# Designing a minibinder for the thioesterase YigI

The target is the medium/long-chain acyl-CoA thioesterase YigI from Burkholderiales: MSSLRLNKEALQAIVDRSSFNRWLGMKVDEVLEDSVRLRITWRDELISSPERQSIHGGVIAALIDCAADYVIAAHLGHAVPTIDLHIDYHRVARPGDLVAEAGITHLGSTMGVATARVTDAQGKLVASGRGLYMAAARPAPATSGPSR

The starting binder has 93 residues: MIVFATRKDGTKIEALVHVTATVDEDDNLIITLHFVEMNAEDPWDIKRASATYTRKASEVKTDEDLNKLSEKLTIEFLKEKGFTGIRLLKKFN

A model of the two together, with the target as the first chain:
């Protein structure tokens, strides 16, 4: 029995709640027990500069953060806040679709840790990262004291 | 690495320990442990700490040497701060 709380369609709905993710064109390609695959479809606005013909490093960072967050979210049933994000850039990303694959390193009572890899349209490794996420259920918000 | 431990006050924590290491111009290996500690009783009371250590690079030649040293230093740091019940959670190689 899978421990997943979100399938592909449900995770895509979480992705779509963010106007930033919609602007990026972020799609969920696959949700597996211990991994997710996301994609961003190429468009001109993602370029860092016309002279270098490279995709903006911030776009890659956003994709890594989302992939790592959402592999945790697939098990928790909801997206979670980012606490830390570490990214290594390995190769210049040329124009074209980007694919991220993320896997869970640890999911404990308070924190989730996940890694992600981003590949370009030719399958070359562009970047990798590790995210730390708040996995603890947030206490229900207290009322601001007795009202009245 | 993931660490479980108990503070002096009895609070059980879960921590992520990130290790960075660089070699300076004098062949010194500078090792820094970066801790992010969380606890279930107040998960948003996130504690951050770091500790820096220096070794000769010739004493730490492989990634495995660095991993073993980092685990030792992590335990020593936490013991010095009064933590008990220290358990490291590692991935297989």
């Amino acid at each position: 029995m899978s421990s997943l709380r979100l399938n592909k369609e449900a995770l895509q709905a979480i992705v779509d709640r963010s106007s930033f993710n919609r602007w990026l064109g972020m799609k969920v390609d696959e949700v597996l027990e211990d991994s997710v695959r996301l994609r961003i479809t190429w468009r001109d606005e993602l370029i860092s500069s016309p002279e270098r013909q490279s995709i903006h490093g911030g776009v890659i960072a956003a994709l890594i953060d989302c992939a790592a967050d959402y592999v945790i979210a697939a098990h928790l049933g909801h997206a979670v806040p980012t606490i830390d994000l570490h990214i290594d850039y390995h190769r210049v990303a040329r124009p074209g679709d980007l694919v991220a694959e993320a896997g869970i390193t640890h999911l404990g009572s308070t924190m989730g840790v996940a890694t992600a890899r981003v590949t370009d349209a030719q399958g070359k490794l562009v970047a990798s990262g590790r995210g730390l996420y708040m996995a603890a259920a947030r206490p229900a918000p207290a009322t601001s004291g007795p009202s009245r | 690495m993931i660490v479980f431990a108990t503070r002096k006050d009895g609070t059980k924590i879960e921590a992520l320990v990130h290790v960075t290491a660089t070699v300076d111009e004098d062949d010194n290996l500078i090792i820094t442990l970066h801790f992010v500690e969380m606890n279930a009783e107040d998960p948003w009371d996130i504690k951050r700490a770091s500790a820096t250590y220096t070794r000769k690079a010739s004493e730490v030649k492989t990634d495995e040497d660095l991993n073993k040293l980092s685990e030792k230093l992590t335990i020593e740091f936490l013991k010095e701060k009064g933590f008990t019940g220290i358990r490291l959670l590692k991935k297989f190689n």

The site lies mostly on the target's strands, where hydrophobic Ile83, Met111, Val113, Leu132 and Met134 mix with charged Asp84 and Arg130 and polar His86, Thr105 and His106. Target loops add Pro81, Thr110 and Ala136.

All structures and binding outcomes here are computed, not measured. Substitutions are always in the binder, and each mutant is compared with the parent, the best design so far.

## 1. Leu16Arg/Ala40Pro

Problem: Strand residue Leu16 packs against target Met111, Val113, Arg130 and Leu132, while loop residue Ala40 grazes target Thr110. Is the mutant predicted to bind more tightly?

Solution: No, far less tightly, and it finds no reliable pose. Arginine may be repelled by target Arg130, though the proline could also contribute.

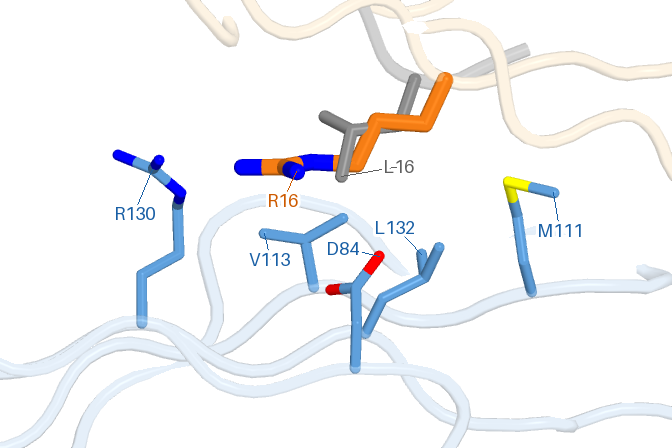
Leu16Arg near target Met111, Arg130 and Leu132, with the old side chain gray, the new one orange and target residues blue. Throughout, dashed lines are the polar contacts of just the one model drawn; the description keeps to bonds found in a majority of the models.

## 2. Glu14Gln/Asn39Leu/Pro43Trp/Lys91His

Problem: Glu14, on a strand, hydrogen-bonds to target His106 and Thr110, and Asn39 brushes the latter. In loops, Pro43 contacts target Met134 and Ala136, and Lys91 hydrogen-bonds to target Thr105's backbone. What outcome would you anticipate?

Solution: A steep predicted decline, with no dependable placement. Several contacts are disturbed together, so the cause is unclear.

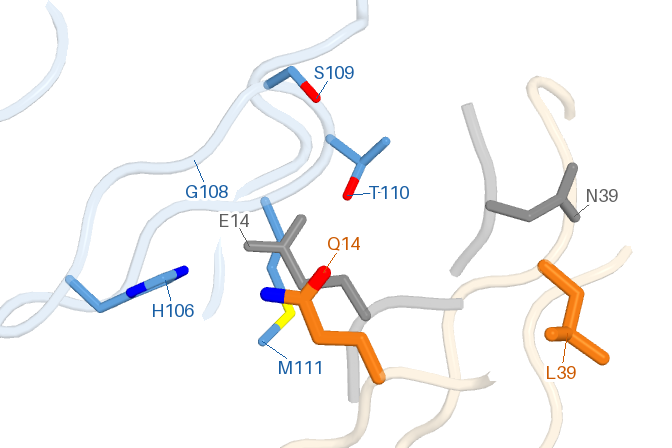
Glu14Gln and Asn39Leu near target His106, Thr110 and Met111.

## 3. Val36Pro/Leu89Ala

Problem: On the binder's strands, Val36 rests on target Leu132 and Leu89 skims target His106. Where does the mutant land?

Solution: Far below the parent in predicted binding, without a credible pose. Proline lacks a backbone NH and may disrupt its strand.

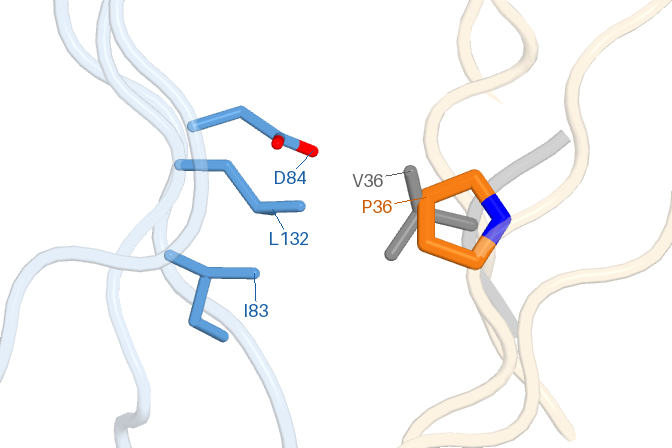
Val36Pro near target Ile83, Asp84 and Leu132.

## 4. Glu14Arg/His18Ala/Arg48Glu

Problem: Glu14 bonds to target His106 and Thr110, His18 grazes target His86 and Arg130, and Arg48 forms a salt bridge with target Asp84. All sit on strands. Is tighter binding predicted?

Solution: No, much weaker, with no trustworthy pose. Of the two charge reversals, Arg48Glu plausibly turns attraction to target Asp84 into repulsion.

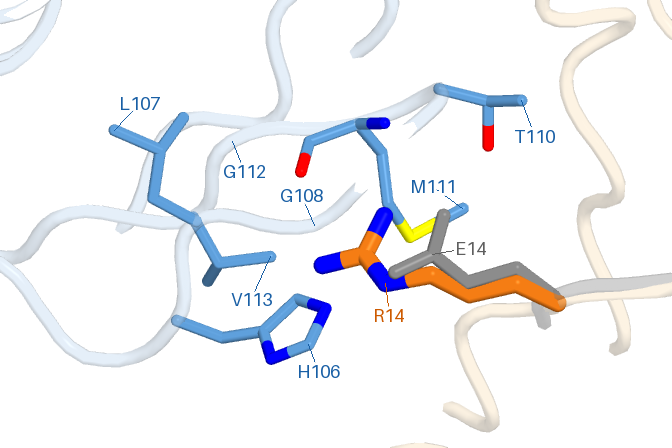
Glu14Arg, laid onto the parent's pose, near target His106, Thr110 and Met111.

## 5. Leu16Lys/Asn39Lys/Lys91Arg

Problem: Leu16 lies against target Leu132 and Arg130, Asn39 brushes target Thr110, and Lys91 contacts target Thr105. What would you expect?

Solution: A large predicted decline and an uncertain placement. As in mutant 1, a positive charge beside target Arg130 is a suspect.

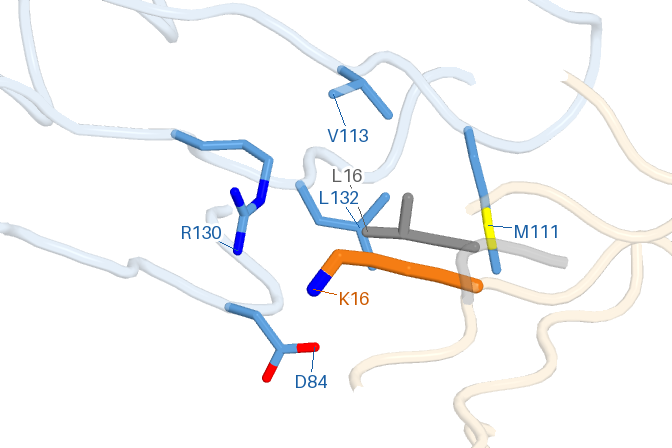
Leu16Lys near target Met111, Arg130 and Leu132.

## 6. Ile2Asn/Phe4Asn/Trp44Tyr

Problem: On the first strand, Ile2 contacts target His106 and Phe4 skims it. Loop residue Trp44 covers target Pro81 and Met134. Where does this mutant fall?

Solution: Far below the parent, by prediction, with no settled pose. All three substitutions reduce hydrophobic surface, which may cost packing or fold stability.

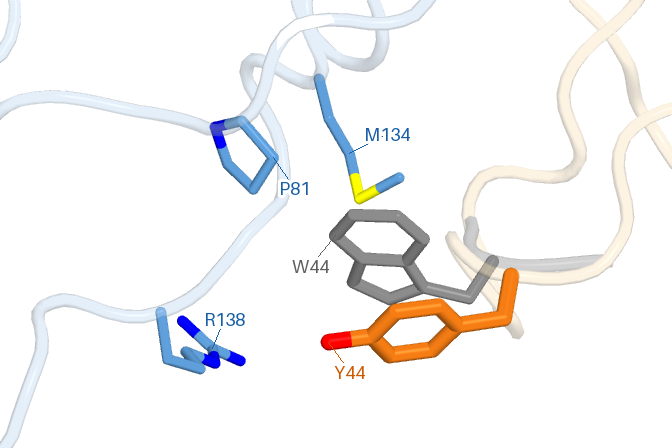
Trp44Tyr near target Pro81, Met134 and Arg138.

## 7. Glu14Asp/Leu16Asp/His18Tyr/Phe35Met

Problem: Glu14 bonds to target His106 and Thr110, Leu16 packs beside target Arg130, and His18 grazes target His86 and Arg130. Strand residue Phe35 has no lasting target contact. Is tighter binding predicted?

Solution: Yes, and this becomes the parent. Asp16 forms a salt bridge with target Arg130, while Tyr18 packs against that arginine and target His86. Asp14 keeps a hydrogen bond to target Thr110, and Met35 makes no steady contact. The charge pair probably helps, though no substitution is isolated.

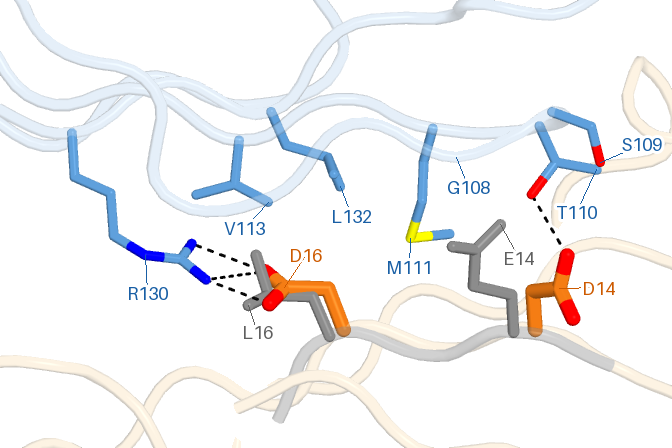
Glu14Asp and Leu16Asp near target Thr110, Met111, Arg130 and Leu132.

## 8. Met1Gln/Asp16Glu

Problem: Met1, starting the first strand, brushes target Arg130, with which Asp16 pairs. What outcome would you anticipate?

Solution: A predicted decline. Glu16 keeps the salt bridge, but Gln1 loses touch, and binder Asp14 and Pro43 stop packing on target Thr110 and Met134, respectively. The longer acid may shift the binder.

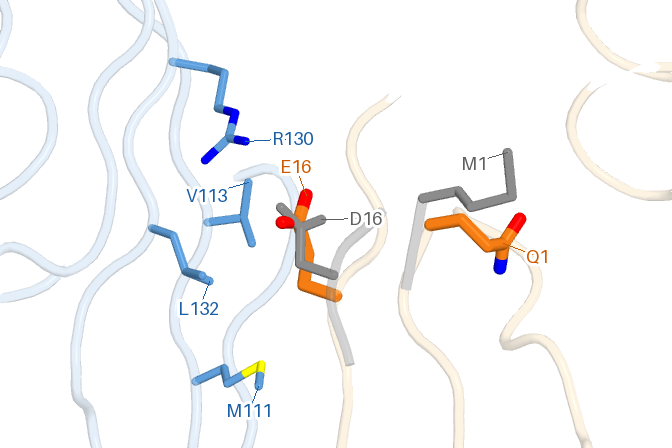
Asp16Glu and Met1Gln near target Met111, Arg130 and Leu132.

## 9. Ile2Leu/Tyr18Phe/Pro43Thr/Arg48Tyr

Problem: Ile2 contacts target His106, Tyr18 target His86 and Arg130, and Pro43 target Thr110, Met134 and Ala136. Arg48 bonds to target Asp84 and the Ile83 backbone. Where does the mutant land?

Solution: Far lower in predicted binding, lacking a reliable pose. Tyrosine cannot replace Arg48's charge, one plausible cause among several.

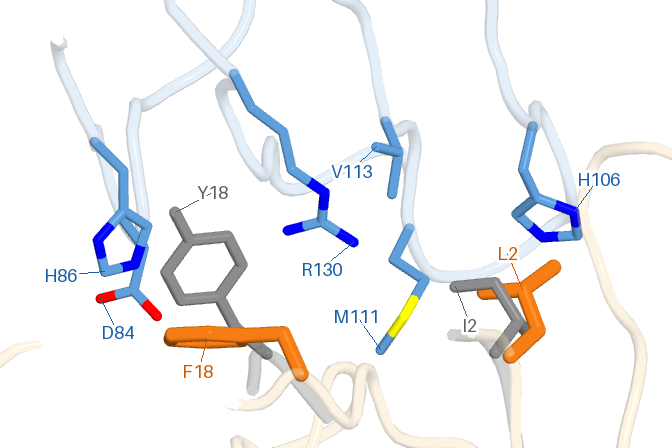
Tyr18Phe and Ile2Leu, laid onto the parent's pose, near target His86, His106 and Arg130.

## 10. Met38Phe/Lys91Ile

Problem: Strand residue Met38 contacts target Ile83, Thr110, Met111 and Met134. Lys91 now has no steady partner. Is the mutant predicted to bind more tightly?

Solution: Yes, and both substitutions carry forward. Phe38 trades polar Thr110 for Leu132 on the target, and Ile91 packs against target Thr105. The ring likely fills the hydrophobic patch better, though either substitution could be responsible.

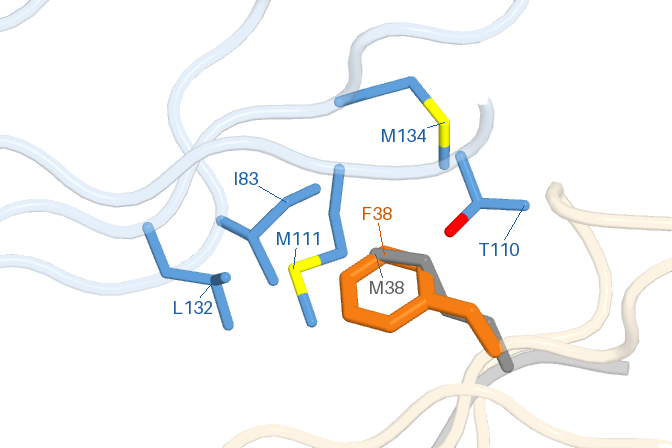
Met38Phe near target Ile83, Met111, Leu132 and Met134.

## 11. Phe4Tyr/Asp16Tyr/Val36Tyr/Phe38Tyr

Problem: Phe4 skims target His106 and Asp16 pairs with target Arg130. Val36 touches target Leu132, and Phe38 covers the hydrophobic patch. What would you expect?

Solution: A large predicted decline. Tyr16 and Tyr36 hydrogen-bond to target Arg130 and Asp84, respectively, but position 16's salt bridge disappears and Tyr38 leaves target Leu132. The new bonds apparently cannot compensate.

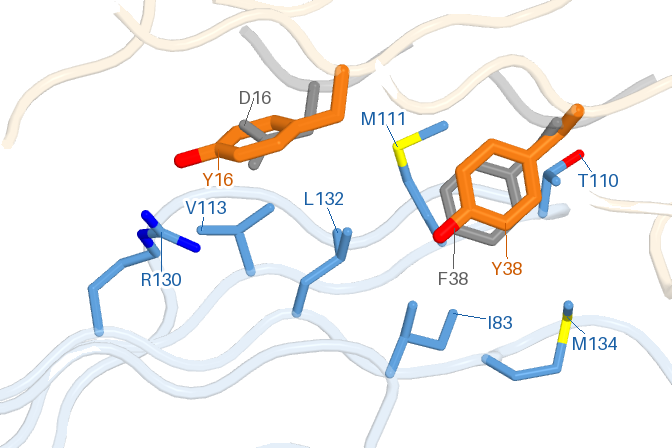
Phe38Tyr and Asp16Tyr near target Ile83, Arg130, Leu132 and Met134.

## 12. Tyr18Thr/Trp44Phe/Arg48Asn/Leu89Asn

Problem: Tyr18 contacts target His86 and Arg130. Trp44 spans target Pro81, Met134, Arg138 and Pro139 and bonds to the Ala137 backbone. Arg48 pairs with target Asp84, and Leu89 grazes target His106. Where does the mutant fall?

Solution: Far below the parent in the prediction. Thr18 only brushes target Arg130, Phe44 retains just target Met134, and both asparagines lose contact. These smaller side chains seem unable to reach their partners.

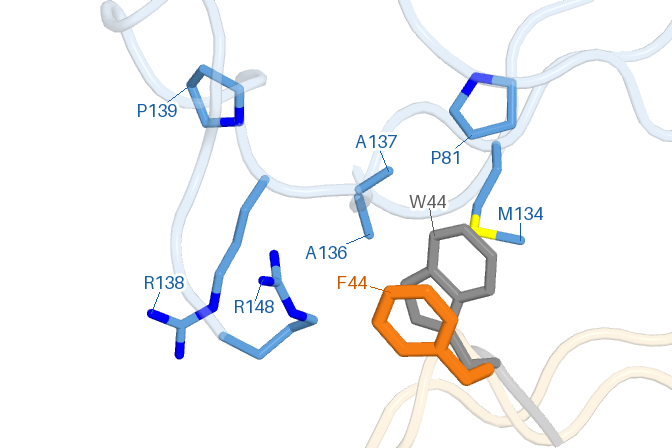
Trp44Phe near target Pro81, Met134, Ala137, Arg138 and Pro139.

## 13. Asp16Glu/Phe38Ile/Pro43Gly

Problem: Asp16 pairs with target Arg130, Phe38 covers the hydrophobic patch, and Pro43 contacts target Thr110, Met134 and Ala136. Is tighter binding predicted?

Solution: No, far weaker. Glu16 keeps its bridge but approaches like-charged target Asp84. Ile38 reaches only target Thr110 and Met111, and Gly43 just grazes target Met134. Lost packing and repulsion may both contribute.

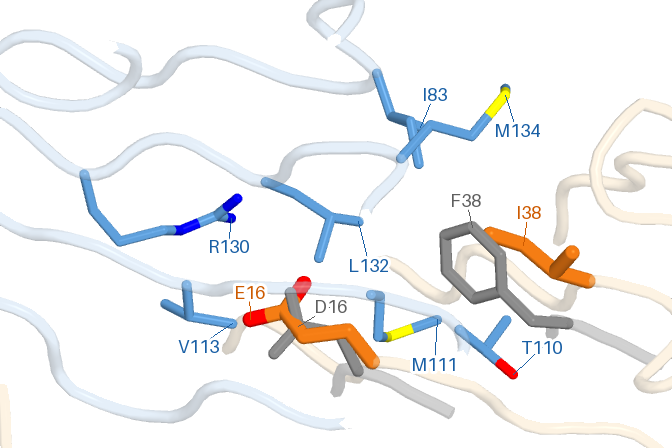
Phe38Ile and Asp16Glu near target Ile83, Met111, Arg130 and Met134.

## 14. Ala15Val/Asp45Gln/Arg48His/Leu89Gln

Problem: Strand residues Ala15 and Leu89 skim target Met111 and His106, respectively. Loop residue Asp45 has no steady partner, and Arg48 bonds to target Asp84 and Ile83. What outcome would you anticipate?

Solution: A predicted decline. His48 merely brushes target Ile83, and binder Asp14 switches from target Thr110 to His106. The lost salt bridge is the likeliest cause.

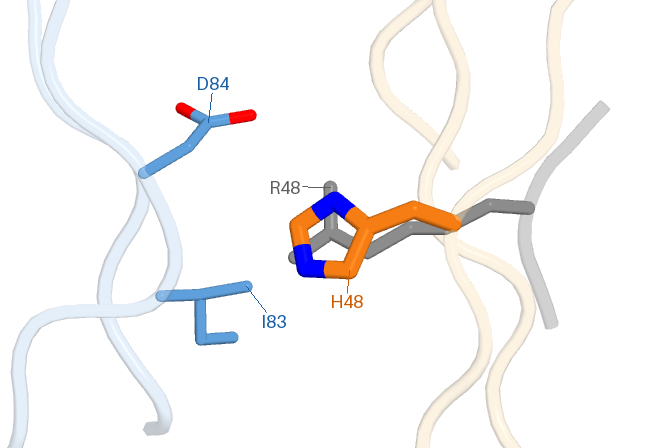
Arg48His near target Ile83 and Asp84.

## 15. Tyr18Met/Ala40Val/Ala51Pro

Problem: Tyr18 rests on target His86 and Arg130. In loops, Ala40 grazes target Thr110 and Ala51 has no lasting contact. Where does the mutant land?

Solution: Above the parent in predicted binding, so it takes over. Met18 keeps the same partners, Val40 still only grazes, and Pro51 stays clear. The contacts do not explain the gain.

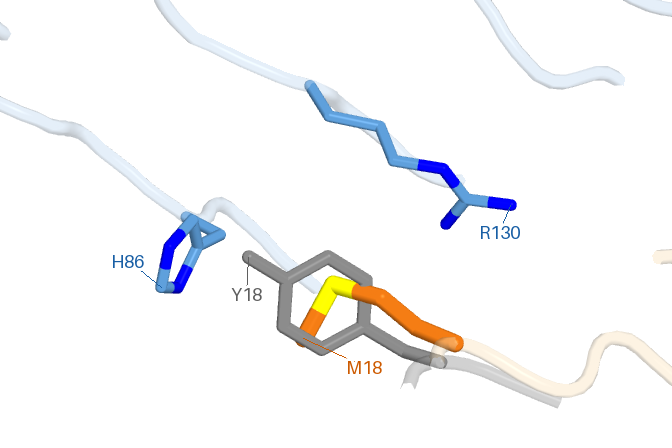
Tyr18Met near target His86 and Arg130.

## 16. Asp16Tyr/Met18His/Phe38Met/Asp65Glu

Problem: Asp16 pairs with target Arg130, Met18 contacts target His86 and Arg130, and Phe38 covers the hydrophobic patch. Helix residue Asp65 has no steady target contact. Is tighter binding predicted?

Solution: No, much weaker. Tyr16 and His18 hydrogen-bond to target Arg130, but the salt bridge is gone, His18 leaves target His86, and Met38 leaves target Leu132. As in mutant 11, neutral bonds seem a poor exchange.

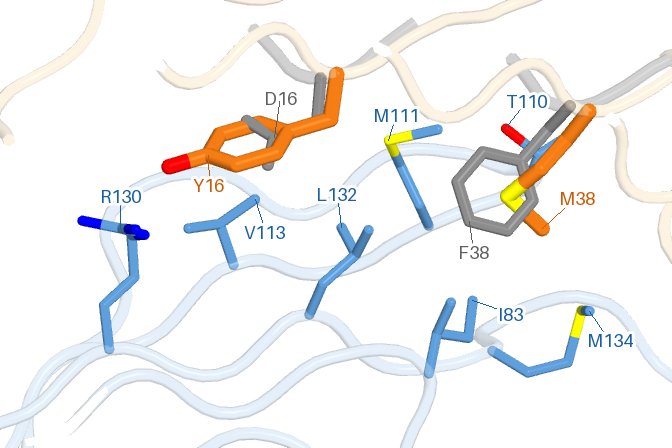
Phe38Met and Asp16Tyr near target Ile83, Met111, Arg130 and Leu132.

## What the predictions favor

Mutant 15 is the best design, with a confidently modelled interface and far better predicted binding than the start. It carries Glu14Asp/Leu16Asp/His18Met/Phe35Met/Met38Phe/Ala40Val/Ala51Pro/Lys91Ile.

Its sequence is: MIVFATRKDGTKIDADVMVTATVDEDDNLIITLHMVEFNVEDPWDIKRASPTYTRKASEVKTDEDLNKLSEKLTIEFLKEKGFTGIRLLKIFN

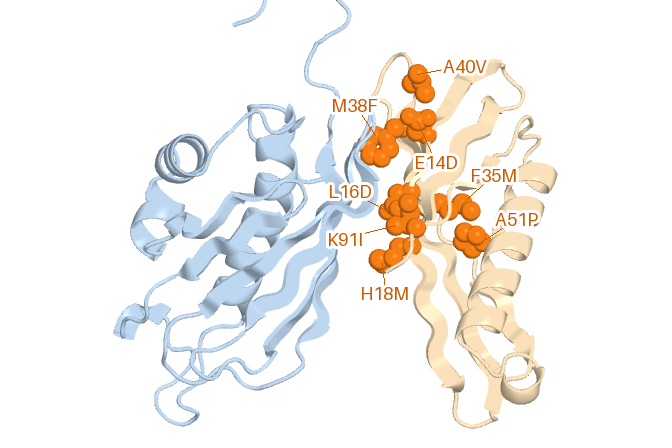
The final complex, with the target pale blue, the binder pale orange and side chains differing from the start as orange spheres.

Because substitutions came in groups, individual preferences are inferences. The predictions favor two charge pairs, binder Asp16 with target Arg130 and binder Arg48 with target Asp84. They also favor binder Phe38 over target Ile83, Met111, Leu132 and Met134, flanked by the binder's hydrophobic Val36, Pro43, Trp44 and Ile46.

At the edges, they favor binder Met18 against target His86 and Arg130, binder Asp14 hydrogen-bonded to target Thr110, and binder Ile2 and Ile91 against target His106 and Thr105, respectively.

In the binder, the predictions argue against a positive, aromatic or longer acidic side chain at 16, proline at 36, a smaller or more polar residue at 38 or 44, and any loss of the arginine at 48.